# Fitting a nanobody to a mixed helical surface

A surface that interleaves greasy and polar side chains poses an awkward problem: a binder has to cover the hydrophobic groups without stranding their neighbors away from water or a hydrogen-bond partner. The target here, the IMS import disulfide relay-system CHCH-CHCH-like Cx9C domain-containing protein of Filobasidium floriforme, offers such a site, with methionines and aromatic rings set among glutamines and charged residues.

Target sequence: MDIAYNLVASKCAQQMQAYQECVMKNQDGNWADICRDQSQAVTQCANETIPNLSSLKTTCQSQIETYTRCVDSASRTGLSDKEMEESCRDSMKDLWKCCEGVLGGVAGGSS

Starting nanobody: QVQLQESGGGLVQAGGSLRLSCAASGSSFSGNAMGWYRQAPGKQRELLASISSGGNTNYADSVKDRFTISRDNAKNTVYLQINSLKPEDTAVYYCNSLEMTGYGTMRSYWGQGTQVTVSS

This is the structural model for those sequences.
Amino acid sequence: MDIAYNLVASKCAQQMQAYQECVMKNQDGNWADICRDQSQAVTQCANETIPNLSSLKTTCQSQIETYTRCVDSASRTGLSDKEMEESCRDSMKDLWKCCEGVLGGVAGGSS
Amino acid sequence: QVQLQESGGGLVQAGGSLRLSCAASGSSFSGNAMGWYRQAPGKQRELLASISSGGNTNYADSVKDRFTISRDNAKNTVYLQINSLKPEDTAVYYCNSLEMTGYGTMRSYWGQGTQVTVSS
Repeated sequence: MDIAYNLVASKCAQQMQAYQECVMKNQDGNWADICRDQSQAVTQCANETIPNLSSLKTTCQSQIETYTRCVDSASRTGLSDKEMEESCRDSMKDLWKCCEGVLGGVAGGSS
Repeated sequence: QVQLQESGGGLVQAGGSLRLSCAASGSSFSGNAMGWYRQAPGKQRELLASISSGGNTNYADSVKDRFTISRDNAKNTVYLQINSLKPEDTAVYYCNSLEMTGYGTMRSYWGQGTQVTVSS
């Protein structure tokens, strides 16, 4: 599980949705050119969201490992996404608290 | 690599309904945007409905009151409910999956299509 992708998906959901929609409408064309603005918006949002990914991994390693073990255990037992969220809620909350400390509160998404 | 398999097409009388299914295998379904398209002979392929990885839906104006897209992430399946069918809905219907392979790139996967024929 990659926490950086989770943060980007949460913070940049509107940009990602706009890019997906643009590509869906232009699949028979050269979508890389047609949707360049939307692609650049996702990249820009992602770069602004995780400026200190290395520091996050170092500072929050314990919380990342705990959450990763919980998700891996839930996956091995075949839990649904909902059941996994419930099983790993505490470790996810601990991880988000650590991430907020490292990122100065910019990592929180409305999602 | 993602493989997509459509089902649920067929012959139906005008005013009827069908539910199309698209089962995905090979990659994470829940992270991908899914879409339904159709192409009638001699016409351009038309986007009908899409559902984002977060569950947000969009519809073409021509179908938005009659068609409903949904997804079941536990079954890796996307559905298109098509109601109040008209002869002009006759086409091959295609499922599509968009996988983000990096922040700025997408990979597109297509199913083989399922035929929908609406008789008057």

All structures and changes in binding come from computational prediction, not laboratory measurement. Each variant is built on the best design so far, called the working design, and compared with it. Mutations are always in the nanobody, and numbering is sequential along each chain.

## 1. Glu99Arg and Arg107Tyr

Together, these CDR3 mutations are predicted to impair binding. Neither original residue has a steady contact with the target, and the variant cannot be placed reliably, so the contacts offer no explanation.

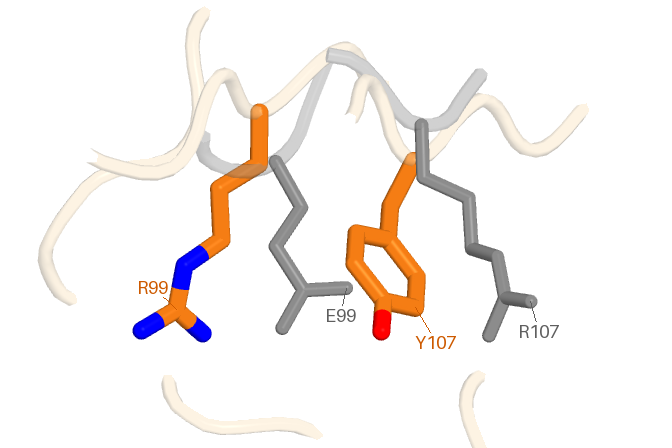
Glu99Arg and Arg107Tyr overlaid on the earlier pose, with old side chains gray and new ones orange; target residues, blue in close-ups, are too distant to appear here. The close-ups each come from a single predicted structure, whose polar contacts are dashed; the description keeps to bonds found in a majority of the models.

## 2. Ser53Asp

Predicted affinity decreases with Ser53Asp in CDR2. The serine only grazes target Gln20. A carboxylate may be costly to shield from water there, but the variant's binding geometry is too uncertain to tell.

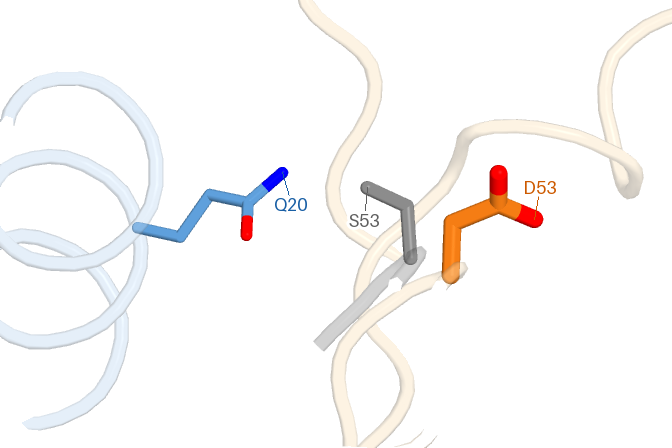
Ser53Asp overlaid on the earlier pose, beside target Gln20.

## 3. Asn96Ile and Arg107Tyr

This CDR3 pair is predicted to stabilize the complex, and both mutations enter the working design. Asn96 hydrogen-bonds to target Gln27, whereas isoleucine packs against that residue and target Met24. Nanobody Ser53 gains hydrogen bonds to target Gln20, although framework Tyr37 loses its Met24 packing and its bond to Gln27.

Position 107 makes no steady target contact before or after. Hydrophobic packing by Ile96 is thus a plausible explanation, but neither mutation is tested alone.

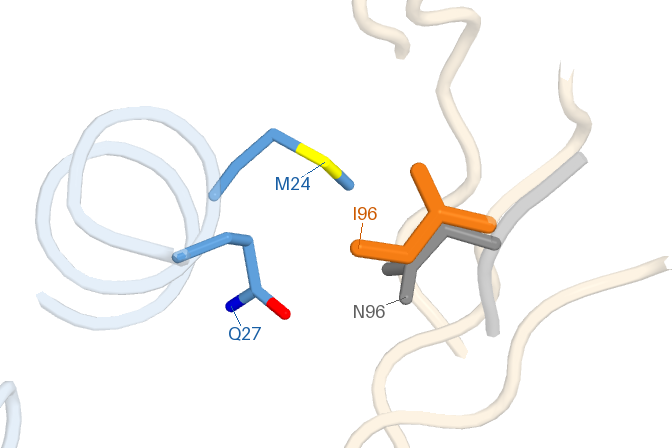
Asn96Ile with target Met24 and Gln27.

## 4. Gly35Phe and Ser50Trp

Combining Gly35Phe in CDR1 with Ser50Trp in CDR2 is computed to be strongly unfavorable. Gly35 brushes target Met24, and Ser50 rests against it. The variant has no dependable pose; the aromatic rings probably crowd the methionine, though either could be responsible.

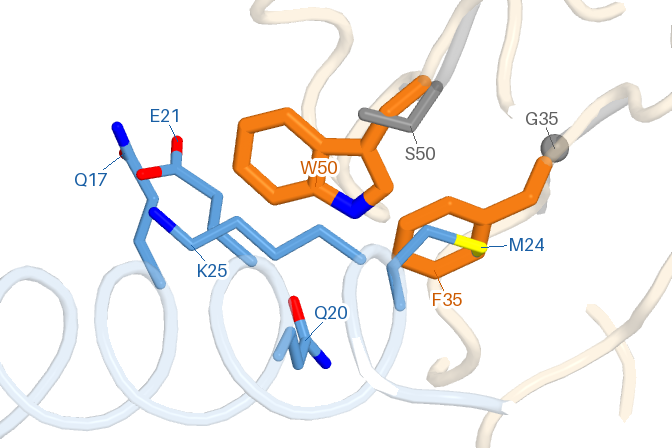
Gly35Phe and Ser50Trp overlaid on the earlier pose, near target Gln20, Glu21 and Met24.

## 5. Ala33Val and Gly35Phe

These CDR1 mutations are expected to reduce affinity sharply. Ala33 normally lies against target Gln20, with Gly35 beside target Met24. Again no convincing arrangement emerges. Both changes add bulk, which suggests limited clearance against this helix.

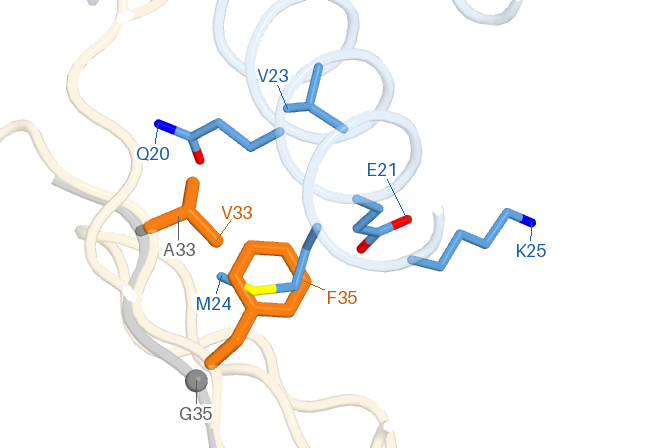
Ala33Val and Gly35Phe overlaid on the earlier pose, near target Gln20, Val23 and Met24.

## 6. Gly104Ser

Gly104Ser in CDR3 is predicted to improve binding and is carried forward. The residue keeps its backbone hydrogen bond to target Tyr19 and adds another to target Ser39. Nearby, nanobody Met100 reaches target Val42, while nanobody Tyr103 gains packing with target Val8 and a backbone bond to target Thr43.

Since the new bonds use the backbone, serine may act by settling the loop into a useful shape, being less flexible than glycine.

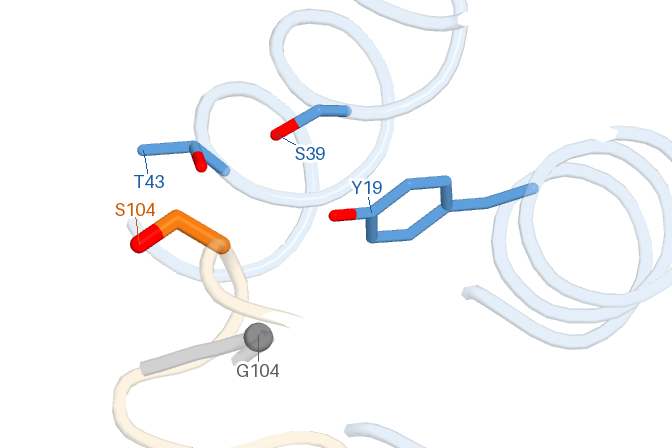
Gly104Ser with target Tyr19, Ser39 and Thr43.

## 7. Gly35Asn

Gly35Asn in CDR1 is predicted to destabilize the complex severely. Glycine only just reaches target Met24, and with asparagine the nanobody cannot be positioned with confidence. This single mutation, consistent with both phenylalanine variants, suggests there is little room for a side chain here.

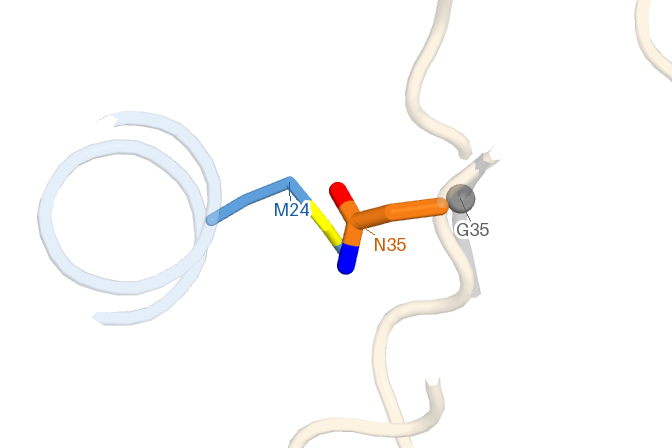
Gly35Asn overlaid on the earlier pose, beside target Met24.

## 8. Ser108Thr

Adding a methyl group through Ser108Thr in CDR3 lowers predicted affinity. Threonine still lies against target Trp31 but lacks serine's hydrogen bond to target Gln27. The loop also loses its recently gained contacts with target Ser39, Val42 and Thr43. Branching may redirect the hydroxyl and shift the loop.

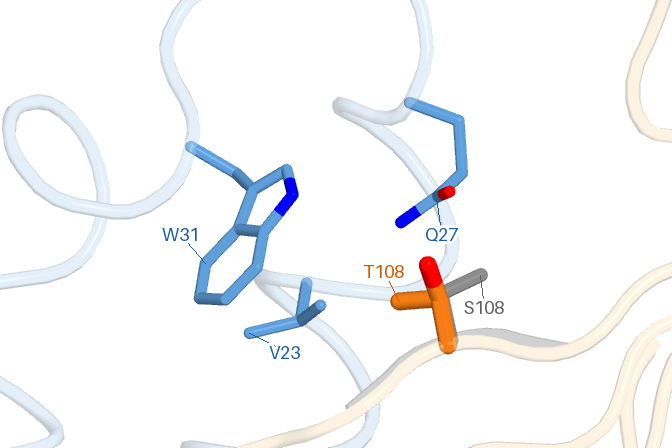
Ser108Thr with target Val23, Gln27 and Trp31, the old nanobody overlaid on the new pose.

## 9. Ser50Gln

Ser50Gln in CDR2 is expected to reduce affinity greatly. Glutamine retains the contact with target Met24 and extends to target Glu21, but nanobody Ser53 loses its hydrogen bonds to target Gln20. The longer side chain may be propping CDR2 away from the helix.

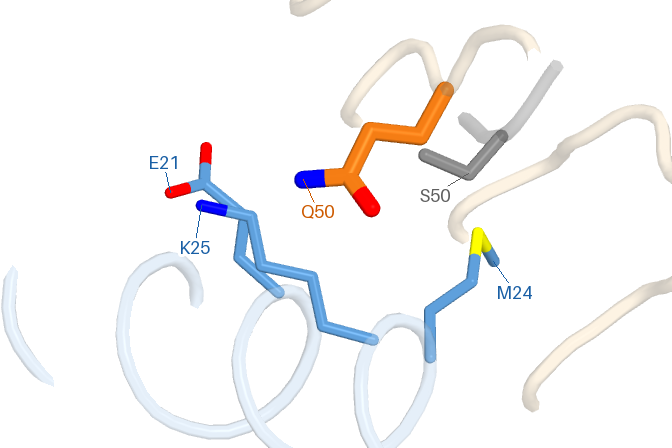
Ser50Gln with target Glu21, Met24 and Lys25.

## 10. Met100Val

Shortening this CDR3 side chain is computed to be unfavorable. Methionine spans target Met16, Tyr19 and Val42, while valine reaches only Met16, and the loop's backbone bonds to target Ser39 and Thr43 disappear. Both side chains are hydrophobic, so length and flexibility appear to matter.

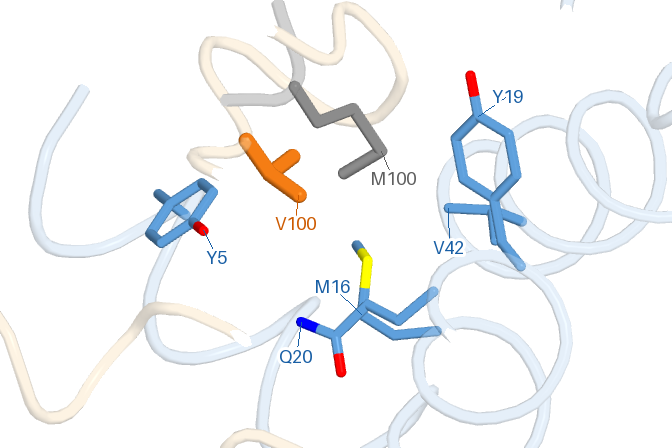
Met100Val with target Met16, Tyr19, Val42 and their neighbors.

## 11. Ser50Met

Predicted affinity falls steeply with Ser50Met in CDR2. Serine fits against target Met24, but the methionine variant yields no trustworthy pose. Aromatic, polar and flexible hydrophobic replacements have now all appeared in much poorer variants, pointing to size as the likely constraint.

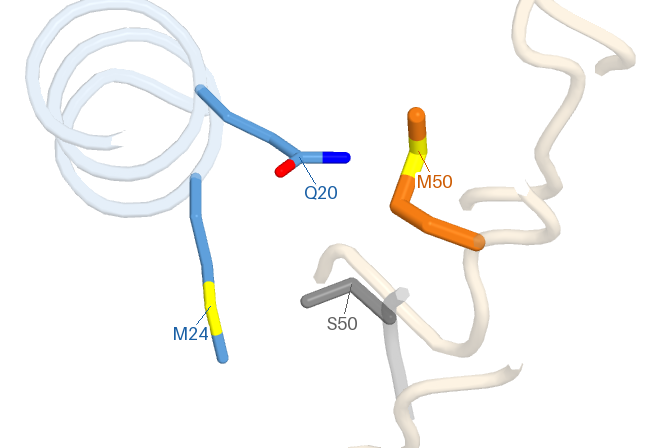
Ser50Met with target Gln20 and Met24.

## 12. Gly31Arg

Gly31Arg in CDR1 is expected to enhance affinity and joins the working design. Glycine merely skims target Tyr5 and Gln20, whereas arginine packs against Tyr5, with other contacts unchanged. No salt bridge appears, so the benefit may come from laying a long side chain against an aromatic ring.

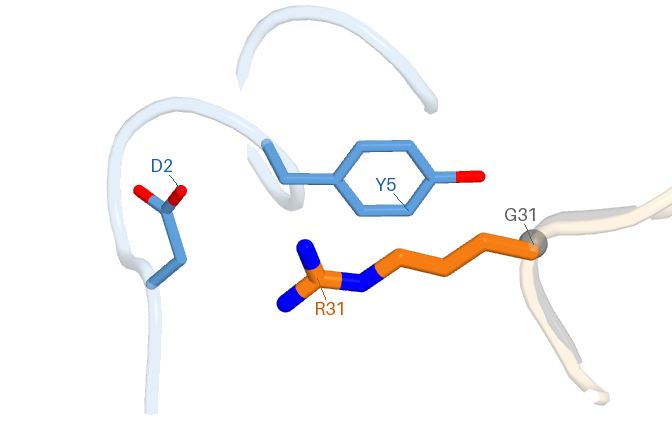
Gly31Arg with target Asp2 and Tyr5.

## 13. Ala33Val

On its own, Ala33Val in CDR1 is predicted to impair binding severely. Valine keeps alanine's contact with target Gln20 and adds target Met24. In CDR2, however, Ser53 loses its hydrogen bonds to Gln20 and Asn56 no longer packs against target Gln17. As with Ser50Gln, extra local packing seems to come at the neighbors' expense.

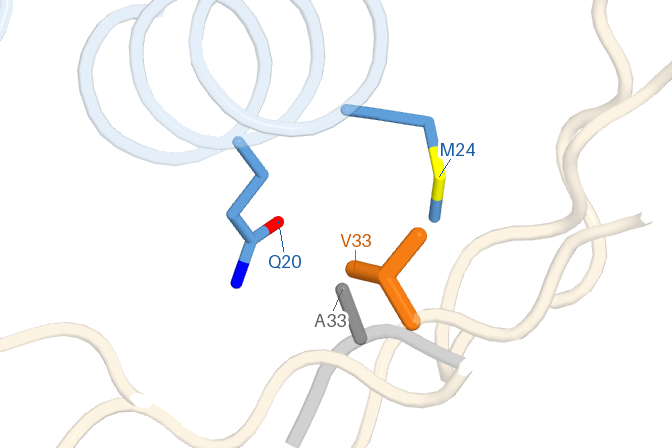
Ala33Val with target Gln20 and Met24.

## 14. Gly102Asn

Gly102Asn leaves predicted affinity essentially unchanged. Neither residue engages the target steadily from this part of CDR3, and the working design keeps its glycine.

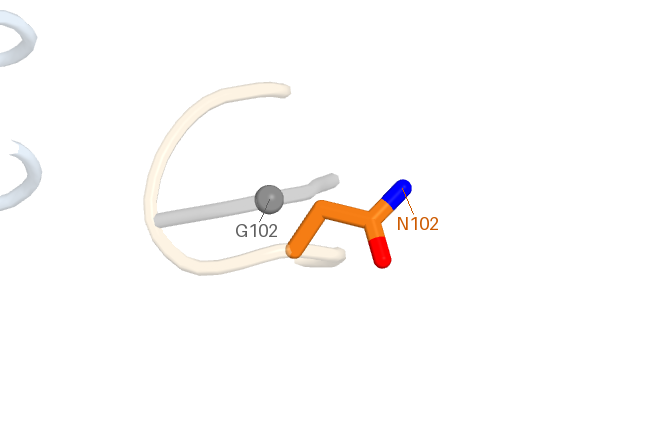
Gly102Asn, with no target residue near enough to draw.

## 15. Thr101Ile

Next door in CDR3, Thr101Ile is computed to be about neutral and is not adopted. Like threonine, isoleucine finds no lasting partner on the target, so its added hydrophobic surface presumably goes unused.

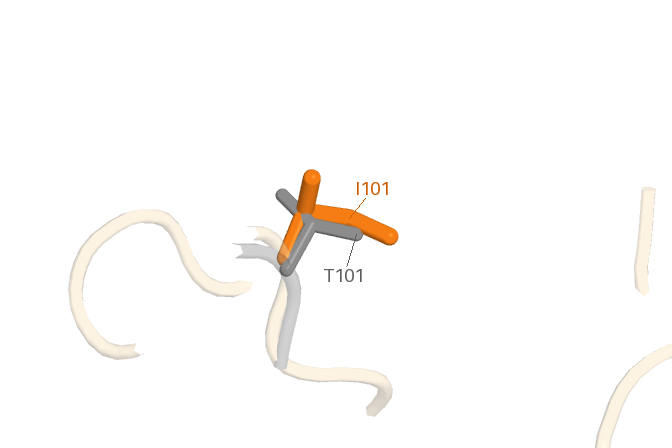
Thr101Ile, with no target residue within drawing range.

## 16. Arg31Gly and Met106Phe

Reverting position 31 in CDR1 while introducing Met106Phe in CDR3 is predicted to destabilize the complex greatly. Glycine gives up the packing against target Tyr5. Phenylalanine still covers target Tyr19, Gln20 and Val23, but packs against target Trp31 in place of Met106's backbone hydrogen bond to it.

Nanobody Ser53 also loses its backbone bond to Gln20, and nanobody Leu98 its packing there. The penalty cannot be divided between the mutations, although variant 12 suggests that removing arginine contributes.

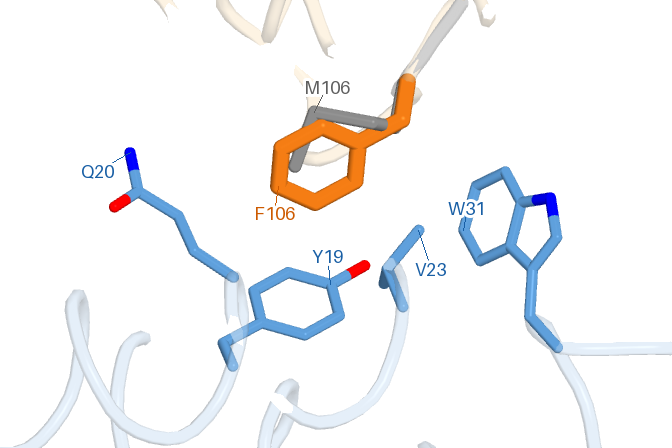
Met106Phe with target Tyr19, Gln20, Val23 and Trp31, the old nanobody overlaid on the new pose.

## 17. Arg31Trp and Met34Phe

With this CDR1 pair, predicted affinity decreases. Tryptophan extends beyond target Tyr5 to Val8, Ala9 and Met16, and its backbone bonds to target Gln20. Position 34 scarcely meets target Met24 in either form, while nanobody Ser50 loses its packing there.

The richer contacts do not explain the decline. Position 34 usually faces a nanobody's core, where phenylalanine could disturb the fold, but its effect is not isolated.

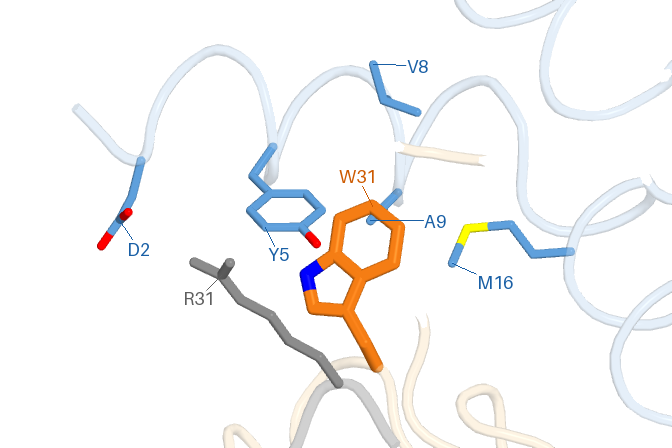
Arg31Trp with target Tyr5, Val8, Ala9 and Met16.

## The resulting design

The best design is variant 12, which carries Gly31Arg, Asn96Ile, Gly104Ser and Arg107Tyr. Its predicted binding is far better than that of the starting nanobody, with moderate confidence in the modelled interface.

Final sequence: QVQLQESGGGLVQAGGSLRLSCAASGSSFSRNAMGWYRQAPGKQRELLASISSGGNTNYADSVKDRFTISRDNAKNTVYLQINSLKPEDTAVYYCISLEMTGYSTMYSYWGQGTQVTVSS

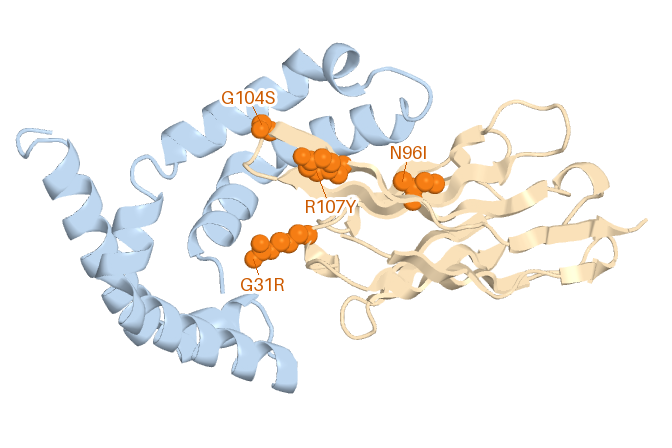
The final complex, with the target pale blue, the nanobody pale orange and side chains that differ from the start as orange spheres.

## What this target wants from a binder

The predictions favor hydrophobic cover for target Met24, supplied by nanobody Leu47, Ile96 and Leu98, alongside small residues at Ala33, Gly35 and Ser50. In CDR3, they favor long, flexible side chains: Met100 across target Met16, Tyr19 and Val42, and, less certainly, Met106 over target Tyr19, Gln20 and Val23. Serine is preferred to glycine at 104, and nanobody Arg31 and Tyr103 cover target Tyr5.

Polar contacts complete the modelled interface. The nanobody's small hydroxyl residues Ser53 and Ser108 bond to target Gln20 and Gln27, respectively. Nanobody Arg45 pairs with target Asp28, and nanobody Asn58 with target Glu21, though no variant tests either.

Above all, the predictions argue against enlarging nanobody positions 33, 35 and 50. They also disfavor aspartate at 53, valine at 100 and threonine at 108, while the changes tried at 101 and 102 make little difference. On this surface, added packing appears most useful when it leaves the neighboring contacts intact.